# Fitting a nanobody to a helical face of dihydroneopterin aldolase

A helical surface that mixes small hydrophobic patches with acidic and basic side chains poses an awkward problem: a binder must cover the patches without burying charges that have no partner. The target here, the folate-pathway enzyme 7,8-dihydroneopterin aldolase from Bacteroidota, presented such a surface to a nanobody. All structures were predicted, and every outcome reflects a model's assessment of the interface rather than a measurement.

Target sequence: MAKHTIEVNGIKCYSFHGCLVEEEKIGGHYTVNVSIVTNFEKSFKSDELKDTVDYVSINAIVKSEMDIRSKLIEHVGHRIIKRLKQEIKGIQSSKVKIIKHTPPIGGDVDDVAIIIEE

Starting nanobody: DVQLVESGGGLVQAGGSLGLSCAASGTTISNNYVGWYRQAPGKQREMVATSTPSGETYYADSAKGRFTISRDNAKNTVYLQMNSLKPEDTAVYYCNYVKILSSTGGDVYWGQGTQVTVSS

Predicted structure:
Amino acid sequence: MAKHTIEVNGIKCYSFHGCLVEEEKIGGHYTVNVSIVTNFEKSFKSDELKDTVDYVSINAIVKSEMDIRSKLIEHVGHRIIKRLKQEIKGIQSSKVKIIKHTPPIGGDVDDVAIIIEE
Amino acid sequence: DVQLVESGGGLVQAGGSLGLSCAASGTTISNNYVGWYRQAPGKQREMVATSTPSGETYYADSAKGRFTISRDNAKNTVYLQMNSLKPEDTAVYYCNYVKILSSTGGDVYWGQGTQVTVSS
Repeated sequence: MAKHTIEVNGIKCYSFHGCLVEEEKIGGHYTVNVSIVTNFEKSFKSDELKDTVDYVSINAIVKSEMDIRSKLIEHVGHRIIKRLKQEIKGIQSSKVKIIKHTPPIGGDVDDVAIIIEE
Repeated sequence: DVQLVESGGGLVQAGGSLGLSCAASGTTISNNYVGWYRQAPGKQREMVATSTPSGETYYADSAKGRFTISRDNAKNTVYLQMNSLKPEDTAVYYCNYVKILSSTGGDVYWGQGTQVTVSS
């Protein structure tokens, strides 16, 4: 079975995730990377958008779900994976990385990230 | 100046039907991603139905077979037909619009919401 990959990297989101009241009120900067393993052999011949993975839909799913606050970014990541499986046909596997920039944790940390693969 | 205005909500008995509409202004919905979400009291807002720029539609498991999303690009309006309504469908329903600016950029818009209450 053919194995092809589409990546949508660097989806920038301003979102309100986190357990702290300040995070809920002020928000923060996030970057989301999506990787989809699928088969788009049909699009090689047809040159039709409907025969490949719709990266516009991937971007829209991520943006919409990231605009819905969760306390845990793991929870948001799960919501995104679930929607990708529902709306992107032919997914063999998918990977979502959510990067929270400048996290409000002790010490000098640039970011915290979670990765969910299914 | 993008605005989304939902209408058509109300009180309906279980088993009944409602049609929701969402009129967009300050933008066009053509070639963009649109959808319907809902938020029940004490719960997180959740996707109900979406329509892609190419016109493909998708539904949450709880909505499949009962709800239908459609759009009228000439009227710049998105619709949600809800049939066989259940008390657990009680929620505020929000129109969702994502204006895609690039492969990784876009703006998310929400309407103000319309209340749907399904009595048993």

Residues are numbered sequentially along each chain, without an antibody numbering scheme. Every substitution was in the nanobody, and residues of the aldolase are marked as the target's. Each candidate was built from and compared with the working design, the best one up to that point.

## 1. T50->R/T52->L

In CDR2, T50 lay against target E87 and hydrogen-bonded to it, while T52 grazed target S57. Predicted affinity decreased sharply, and the model could not place the nanobody with confidence. Arginine might seem a natural partner for glutamate, but two larger side chains may have crowded this spot.

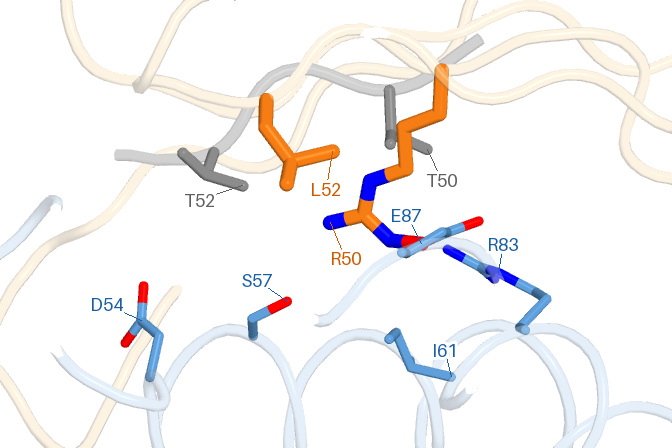
T50->R/T52->L near target D54, S57, R83 and E87, with old side chains in gray, new ones in orange and target residues in blue. In every panel, a dashed line is a polar contact in that particular model; a bond that most other predictions lack is treated as absent in the text.

## 2. E56->D/N96->T

E56 in CDR2 only just reached target K89, and N96 in CDR3 hydrogen-bonded to target S64. The pair was expected to hurt badly, and no reliable pose emerged. Both replacements shorten the reach of a polar group, which may have left those partners unsatisfied.

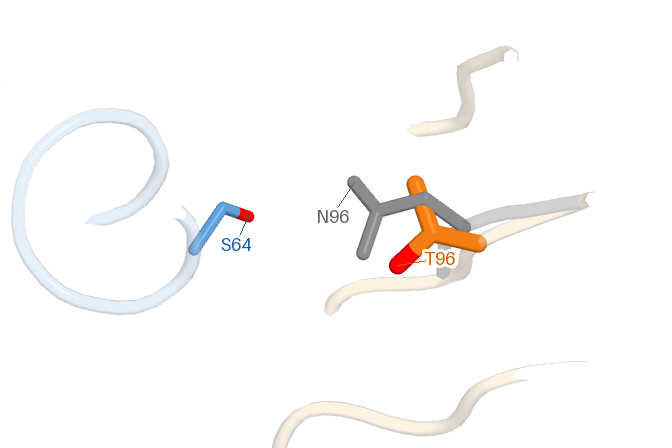
N96->T beside target S64, overlaid on the working design's pose.

## 3. T50->E/N96->M

This candidate replaced the hydrogen-bond partners of target E87 and S64, respectively. By the model, it was far less likely to bind, and its placement was uncertain. Repulsion between glutamates was one plausible cause, and the loss of a polar partner for the serine was another.

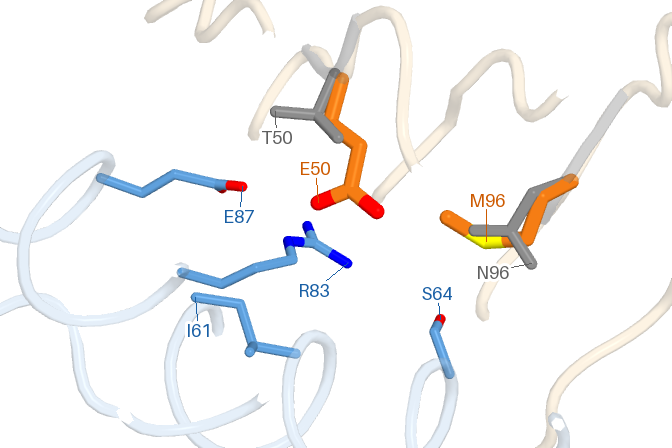
T50->E/N96->M on the working design's pose, with target I61, S64, R83 and E87.

## 4. S103->A

S103 in CDR3 rested against target Y55, and its backbone hydrogen-bonded to target N59. Removing its hydroxyl greatly decreased predicted affinity and left no dependable pose. Alanine can make the same backbone bond, so the contacts did not explain the loss.

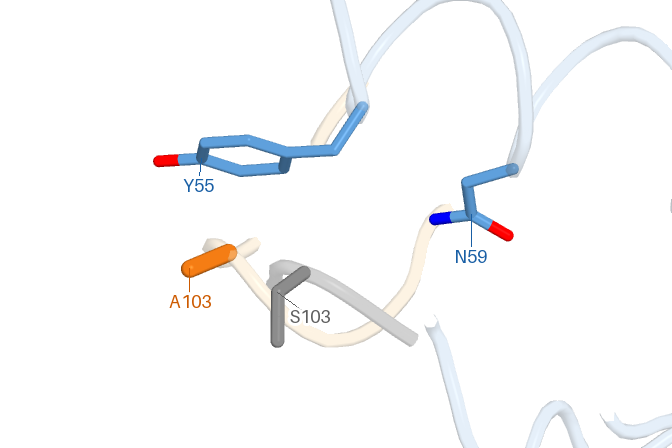
S103->A with target Y55 and N59, overlaid on the working design's pose.

## 5. Y33->I/P53->R

Y33 in CDR1 lay against target S57 and A60 and hydrogen-bonded to target R83 and E87. P53 in CDR2 brushed target V56. Predicted affinity increased, and this candidate replaced the starting nanobody as the working design.

I33 gave up the tyrosine's hydrogen bonds and settled on target V56 and A60, a nonpolar patch suited to an aliphatic side chain. R53 formed a salt bridge with target D54 while also leaning on target V56. The new packing and charge pairing probably outweighed the lost bonds, although neither substitution was tested alone.

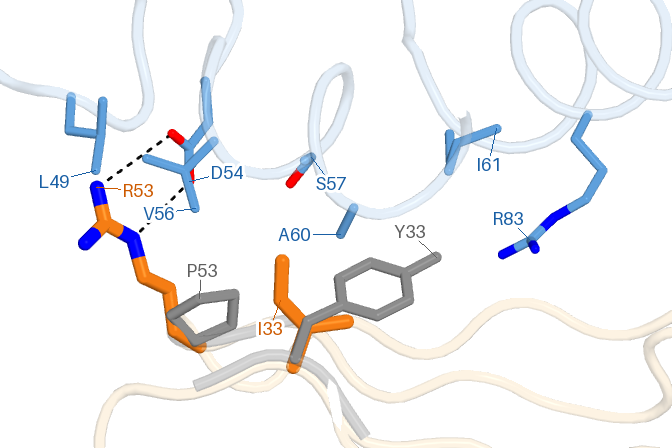
Y33->I/P53->R among target D54, V56, S57, A60 and R83.

## 6. T50->A/G105->S

T50 still hydrogen-bonded to target E87, and G105 in CDR3 made glancing contact with target N59. These substitutions were expected to hurt severely, and the model found no convincing arrangement. Alanine lacks threonine's hydroxyl, while serine restricts the backbone more than glycine does, so either could have been responsible.

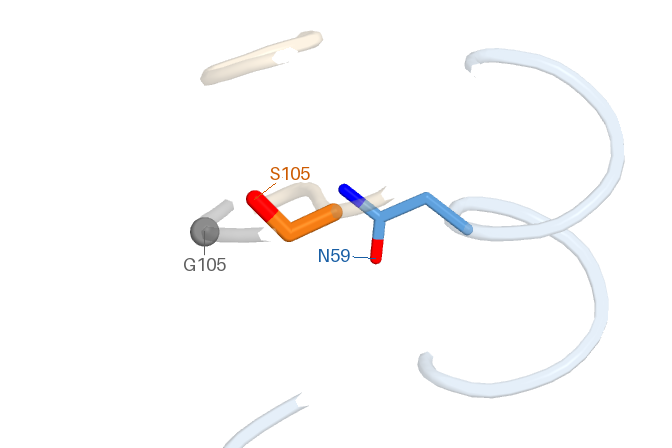
G105->S next to target N59, placed on the working design's pose.

## 7. S103->Q/T104->I

S103 contacted target Y55 and N59, while its CDR3 neighbor T104 sat against target G10 and I11. Predicted affinity was essentially unchanged, and the pair was not kept.

Neither new residue held a steady contact, and the backbone hydrogen bonds from S102 to target N59 and from G106 to target K63 disappeared. The contacts did not reveal why these losses cost so little.

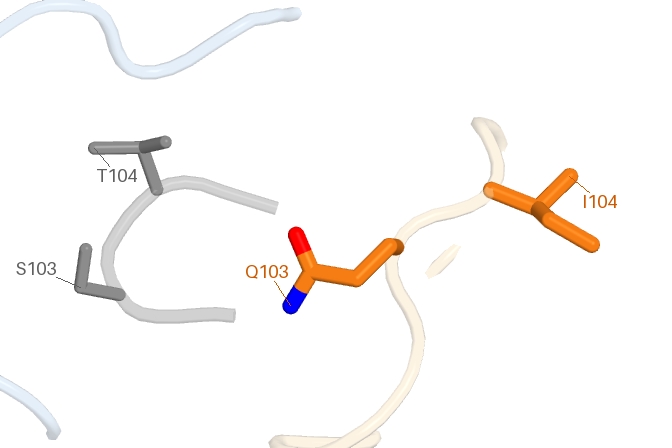
S103->Q/T104->I with the old nanobody overlaid on the new pose and no target residue close enough to draw.

## 8. S54->D

The nanobody's S54, in CDR2, had no lasting contact with the target. The candidate was about as likely to bind as the working design, by the model, and was set aside. The aspartate found no partner either, which suggested that its charge stayed in solvent.

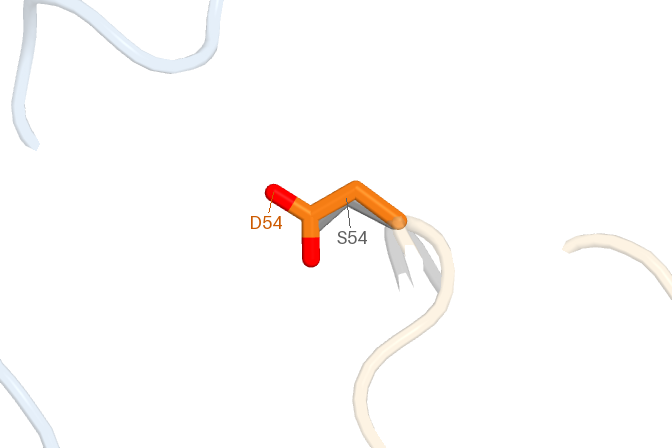
S54->D, with no target residue near enough to show.

## 9. T52->Y/G106->V

T52 skimmed target S57, and G106 in CDR3 made a backbone hydrogen bond to target K63. Together the substitutions were expected to help, and both entered the working design.

Y52 lay against target S57 and E87 and hydrogen-bonded to the glutamate. V106 kept the backbone bond and added packing against target N59 and K63. Nearby, T50 now bonded to target R83, and T104 gained contact with target Y55 and a backbone bond to target N59. In exchange, I33 lost its packing on target A60, R53 its packing on target V56, and S102 its bond to target N59. The larger side chains probably filled unused space, but their contributions could not be separated.

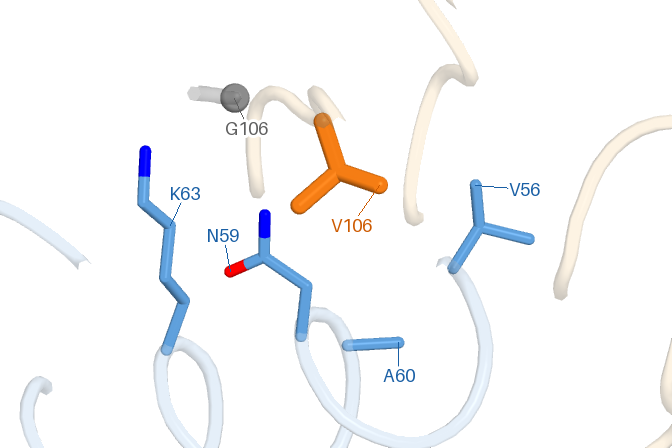
G106->V with target V56, N59, A60 and K63.

## 10. S102->L/S103->L

Both CDR3 serines now made only faint contact with target V56, and S103 also brushed target Y55. A steep decrease in predicted affinity followed, with no trustworthy pose. Nonpolar neighbors did not guarantee room for leucine, and the pair may have distorted the loop.

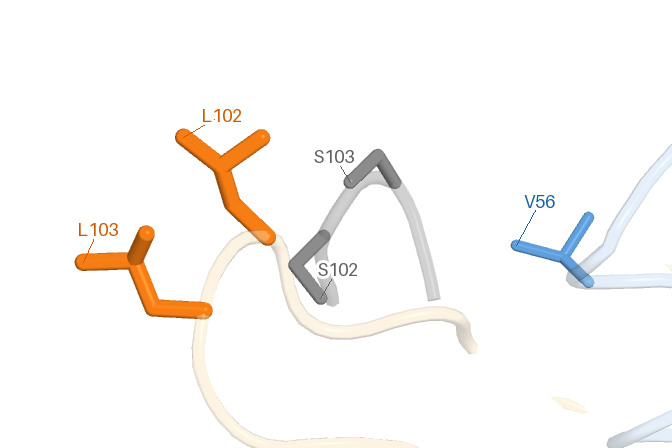
S102->L/S103->L near target V56, overlaid on the working design's pose.

## 11. I33->L/N96->S

I33 rested on target V56, while N96 by now only grazed target S64. The model rated this candidate much less likely to bind and could not settle on its position. Leucine branches differently from isoleucine and serine is shorter than asparagine, but such light contacts did not readily explain so large an effect.

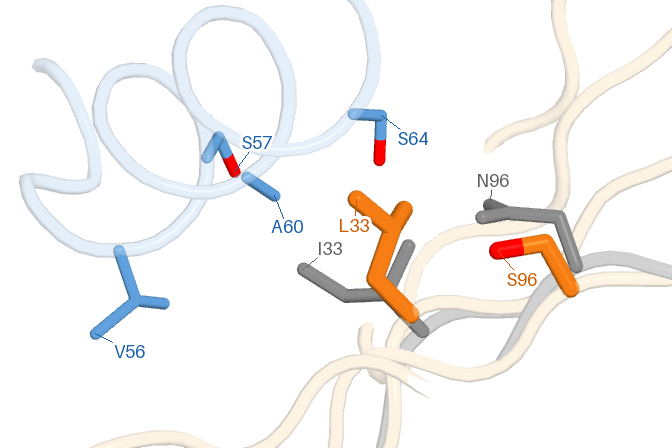
I33->L/N96->S on the working design's pose, with target V56, S57, A60 and S64.

## 12. I33->W/N96->M

The same two residues, facing target V56 and S64 respectively, were exchanged for larger ones. Predicted affinity again decreased greatly, and the pose was unresolved. Tryptophan may have crowded the helix, or methionine may have been a poor stand-in for a polar amide.

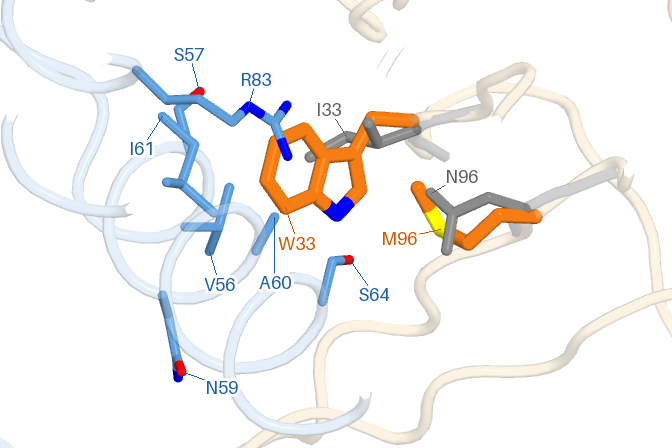
I33->W/N96->M overlaid on the working design's pose, near target V56, A60, S64 and R83.

## 13. Y52->R/Y58->H

Y52 touched target S57 and hydrogen-bonded to target E87. Y58, also in CDR2, lay against target E87 and K89 and bonded to the glutamate's backbone. Replacing both tyrosines was expected to hurt.

R52 made a hydrogen bond to the backbone of target E87 but no salt bridge, H58 merely rested against that residue, and T50 lost its bond to target R83. The tyrosines' combination of broad rings and hydroxyls seemed to suit this area better than added positive charge.

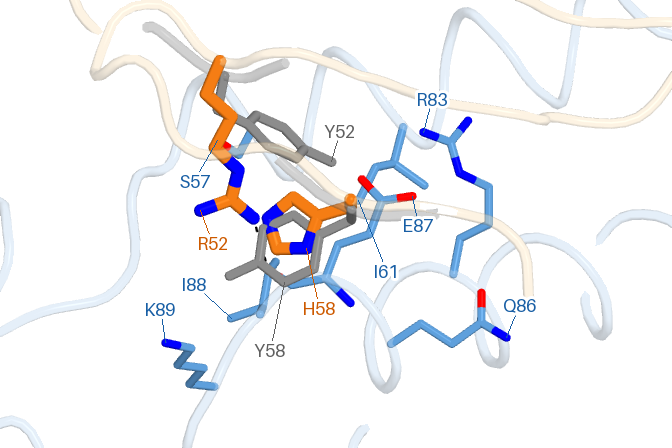
Y52->R/Y58->H with target S57, R83, E87 and K89.

## 14. T50->E/S103->L

T50 hydrogen-bonded to target R83, and S103 lay at the fringe of target Y55 and V56. Binding became far less likely, by the model, with no reliable structure to inspect. A glutamate could in principle pair with target R83, but it would also sit near target E87. The leucine may have contributed as well.

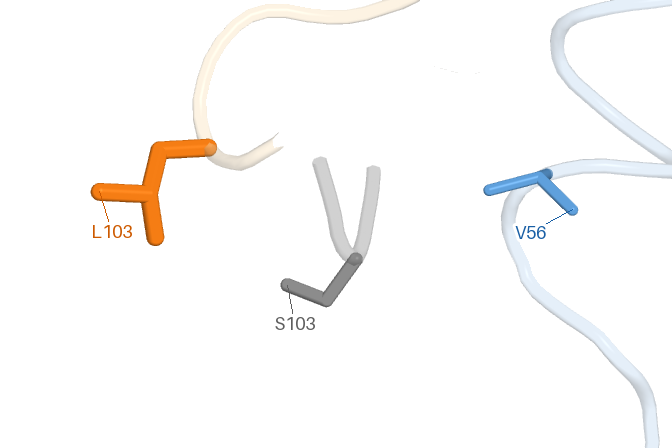
S103->L beside target V56, placed on the working design's pose.

## 15. T104->V

T104 lay against target Y55 and hydrogen-bonded through its backbone to target N59. This single substitution increased predicted affinity and was carried forward.

V104 preserved both contacts, although V106 stopped packing against target K63. Valine has nearly the shape of threonine, with a methyl in place of the hydroxyl. It probably offered the target's aromatic ring a better nonpolar partner, at a lower cost in shedding water.

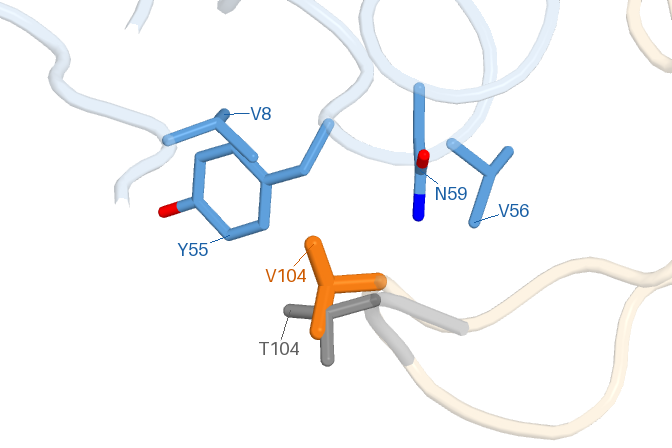
T104->V among target V8, Y55, V56 and N59.

## 16. Y52->H/G105->I

Y52 spanned target S57 and E87, and G105 lightly touched target V56 and N59. The candidate was less likely to bind, by the model.

H52 kept the hydrogen bond and packing with target E87 but not the packing with target S57, and I105 found no stable contact. I33 and V106 slipped off target V56, and T50 lost its bond to target R83. New contacts from Y37, T50 and R53, to target E65, E87 and V56 respectively, apparently did not compensate.

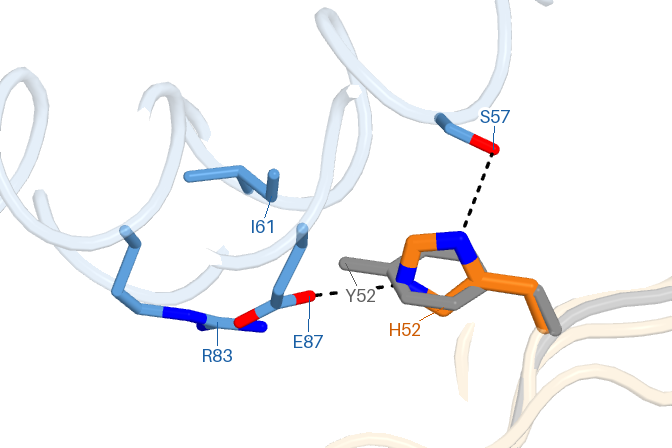
Y52->H with target S57, I61, R83 and E87.

## 17. T50->I/S103->T

T50 supplied a hydrogen bond to target R83, whereas S103 scarcely reached target Y55 and V56. The pair was expected to hurt substantially and gave no credible pose. Isoleucine could not replace the threonine's hydroxyl, though the added branch at position 103 may also have disturbed CDR3.

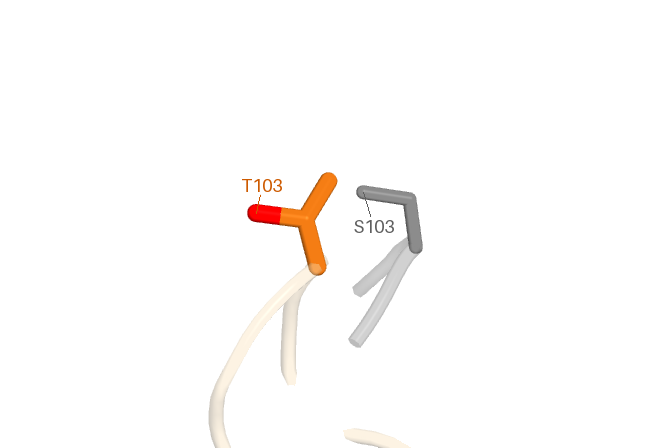
S103->T on the working design's pose, with no target residue close enough to draw.

## 18. V106->E

V106 sat against target V56 and N59, with its backbone bonded to target K63. Predicted affinity decreased drastically, and the model no longer positioned the nanobody confidently. Despite the nearby lysine, the likely problem was a charged group pressed against a partly nonpolar surface.

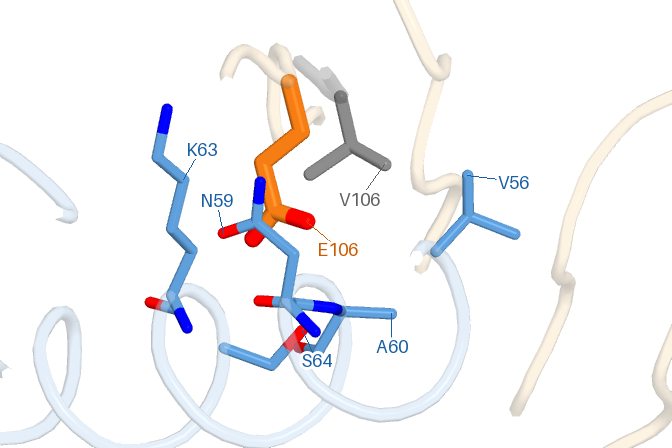
V106->E overlaid on the working design's pose, near target V56, N59, A60 and K63.

## 19. S103->I/G105->Q

S103 brushed target Y55 and V56, and G105 brushed target V56 and N59. By the model, the resulting nanobody was much less likely to bind.

I103 packed against target Y55, while Q105 only grazed target N59. Y37 gained a bond to target E65, and V106 and V108 gained packing on target K63 and S64, respectively. However, I33 and V106 both left target V56, and V106 lost its backbone bond to target K63. The added bulk may have shifted the loop away from its more valuable contacts.

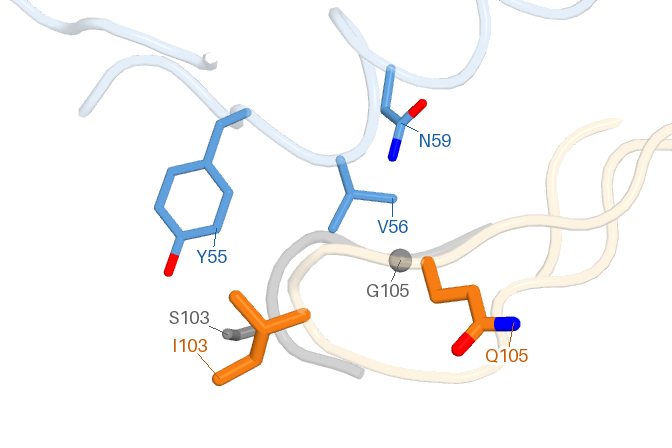
S103->I/G105->Q with target Y55, V56 and N59.

## The resulting design

Candidate 15 was the best overall, carrying Y33->I/T52->Y/P53->R/T104->V/G106->V. Its predicted affinity was far above that of the starting nanobody, and its interface was modelled with confidence.

Final nanobody: DVQLVESGGGLVQAGGSLGLSCAASGTTISNNIVGWYRQAPGKQREMVATSYRSGETYYADSAKGRFTISRDNAKNTVYLQMNSLKPEDTAVYYCNYVKILSSVGVDVYWGQGTQVTVSS

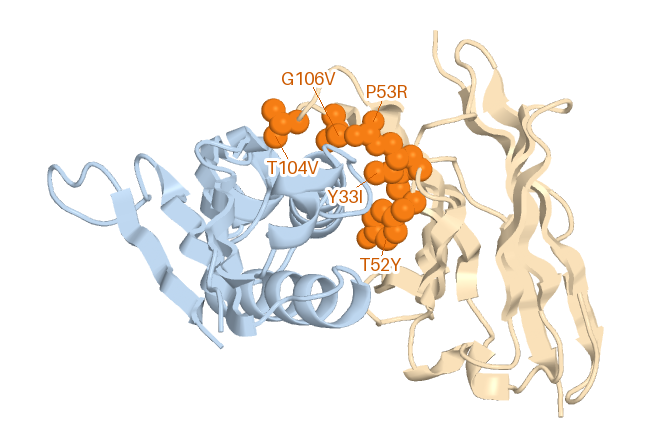
The whole final complex, with the target in pale blue, the nanobody in pale orange and the side chains that differ from the start as orange spheres.

## What the predictions favored

Along the target helix from Y55 to K63, the predictions favored aliphatic side chains. I33, I100 and V106 covered target V56, V104 met target Y55, and V98 and V108 lay on target A60 and K63. Backbone hydrogen bonds from V104 and V106 satisfied target N59 and K63. Single substitutions supported valine over threonine at position 104 and over glutamate at position 106.

The charged surroundings took polar partners: Y52 and Y58 at target E87, the small hydroxyl-bearing T50 at target R83, and salt bridges from R53 to target D54 and from E56 to target K89. The framework, which was never varied, also took part. Y37, Q44 and R45 gathered around target I68, M47 lay on target R83, and W110 bonded to target D67.

The predictions argued against an acid at position 106 and against giving up the CDR2 tyrosines. Every candidate that replaced T50, N96 or G105 also fared worse, although these changes, like those of the tyrosines, always came in pairs. S103 was safest left alone, since alanine by itself was very costly and only glutamine, alongside T104->I, was tolerated. Overall, the model favored compact hydrophobic side chains on the helix, bordered by well-placed hydrogen bonds, and a nearby opposite charge was not enough to justify a charged substitution.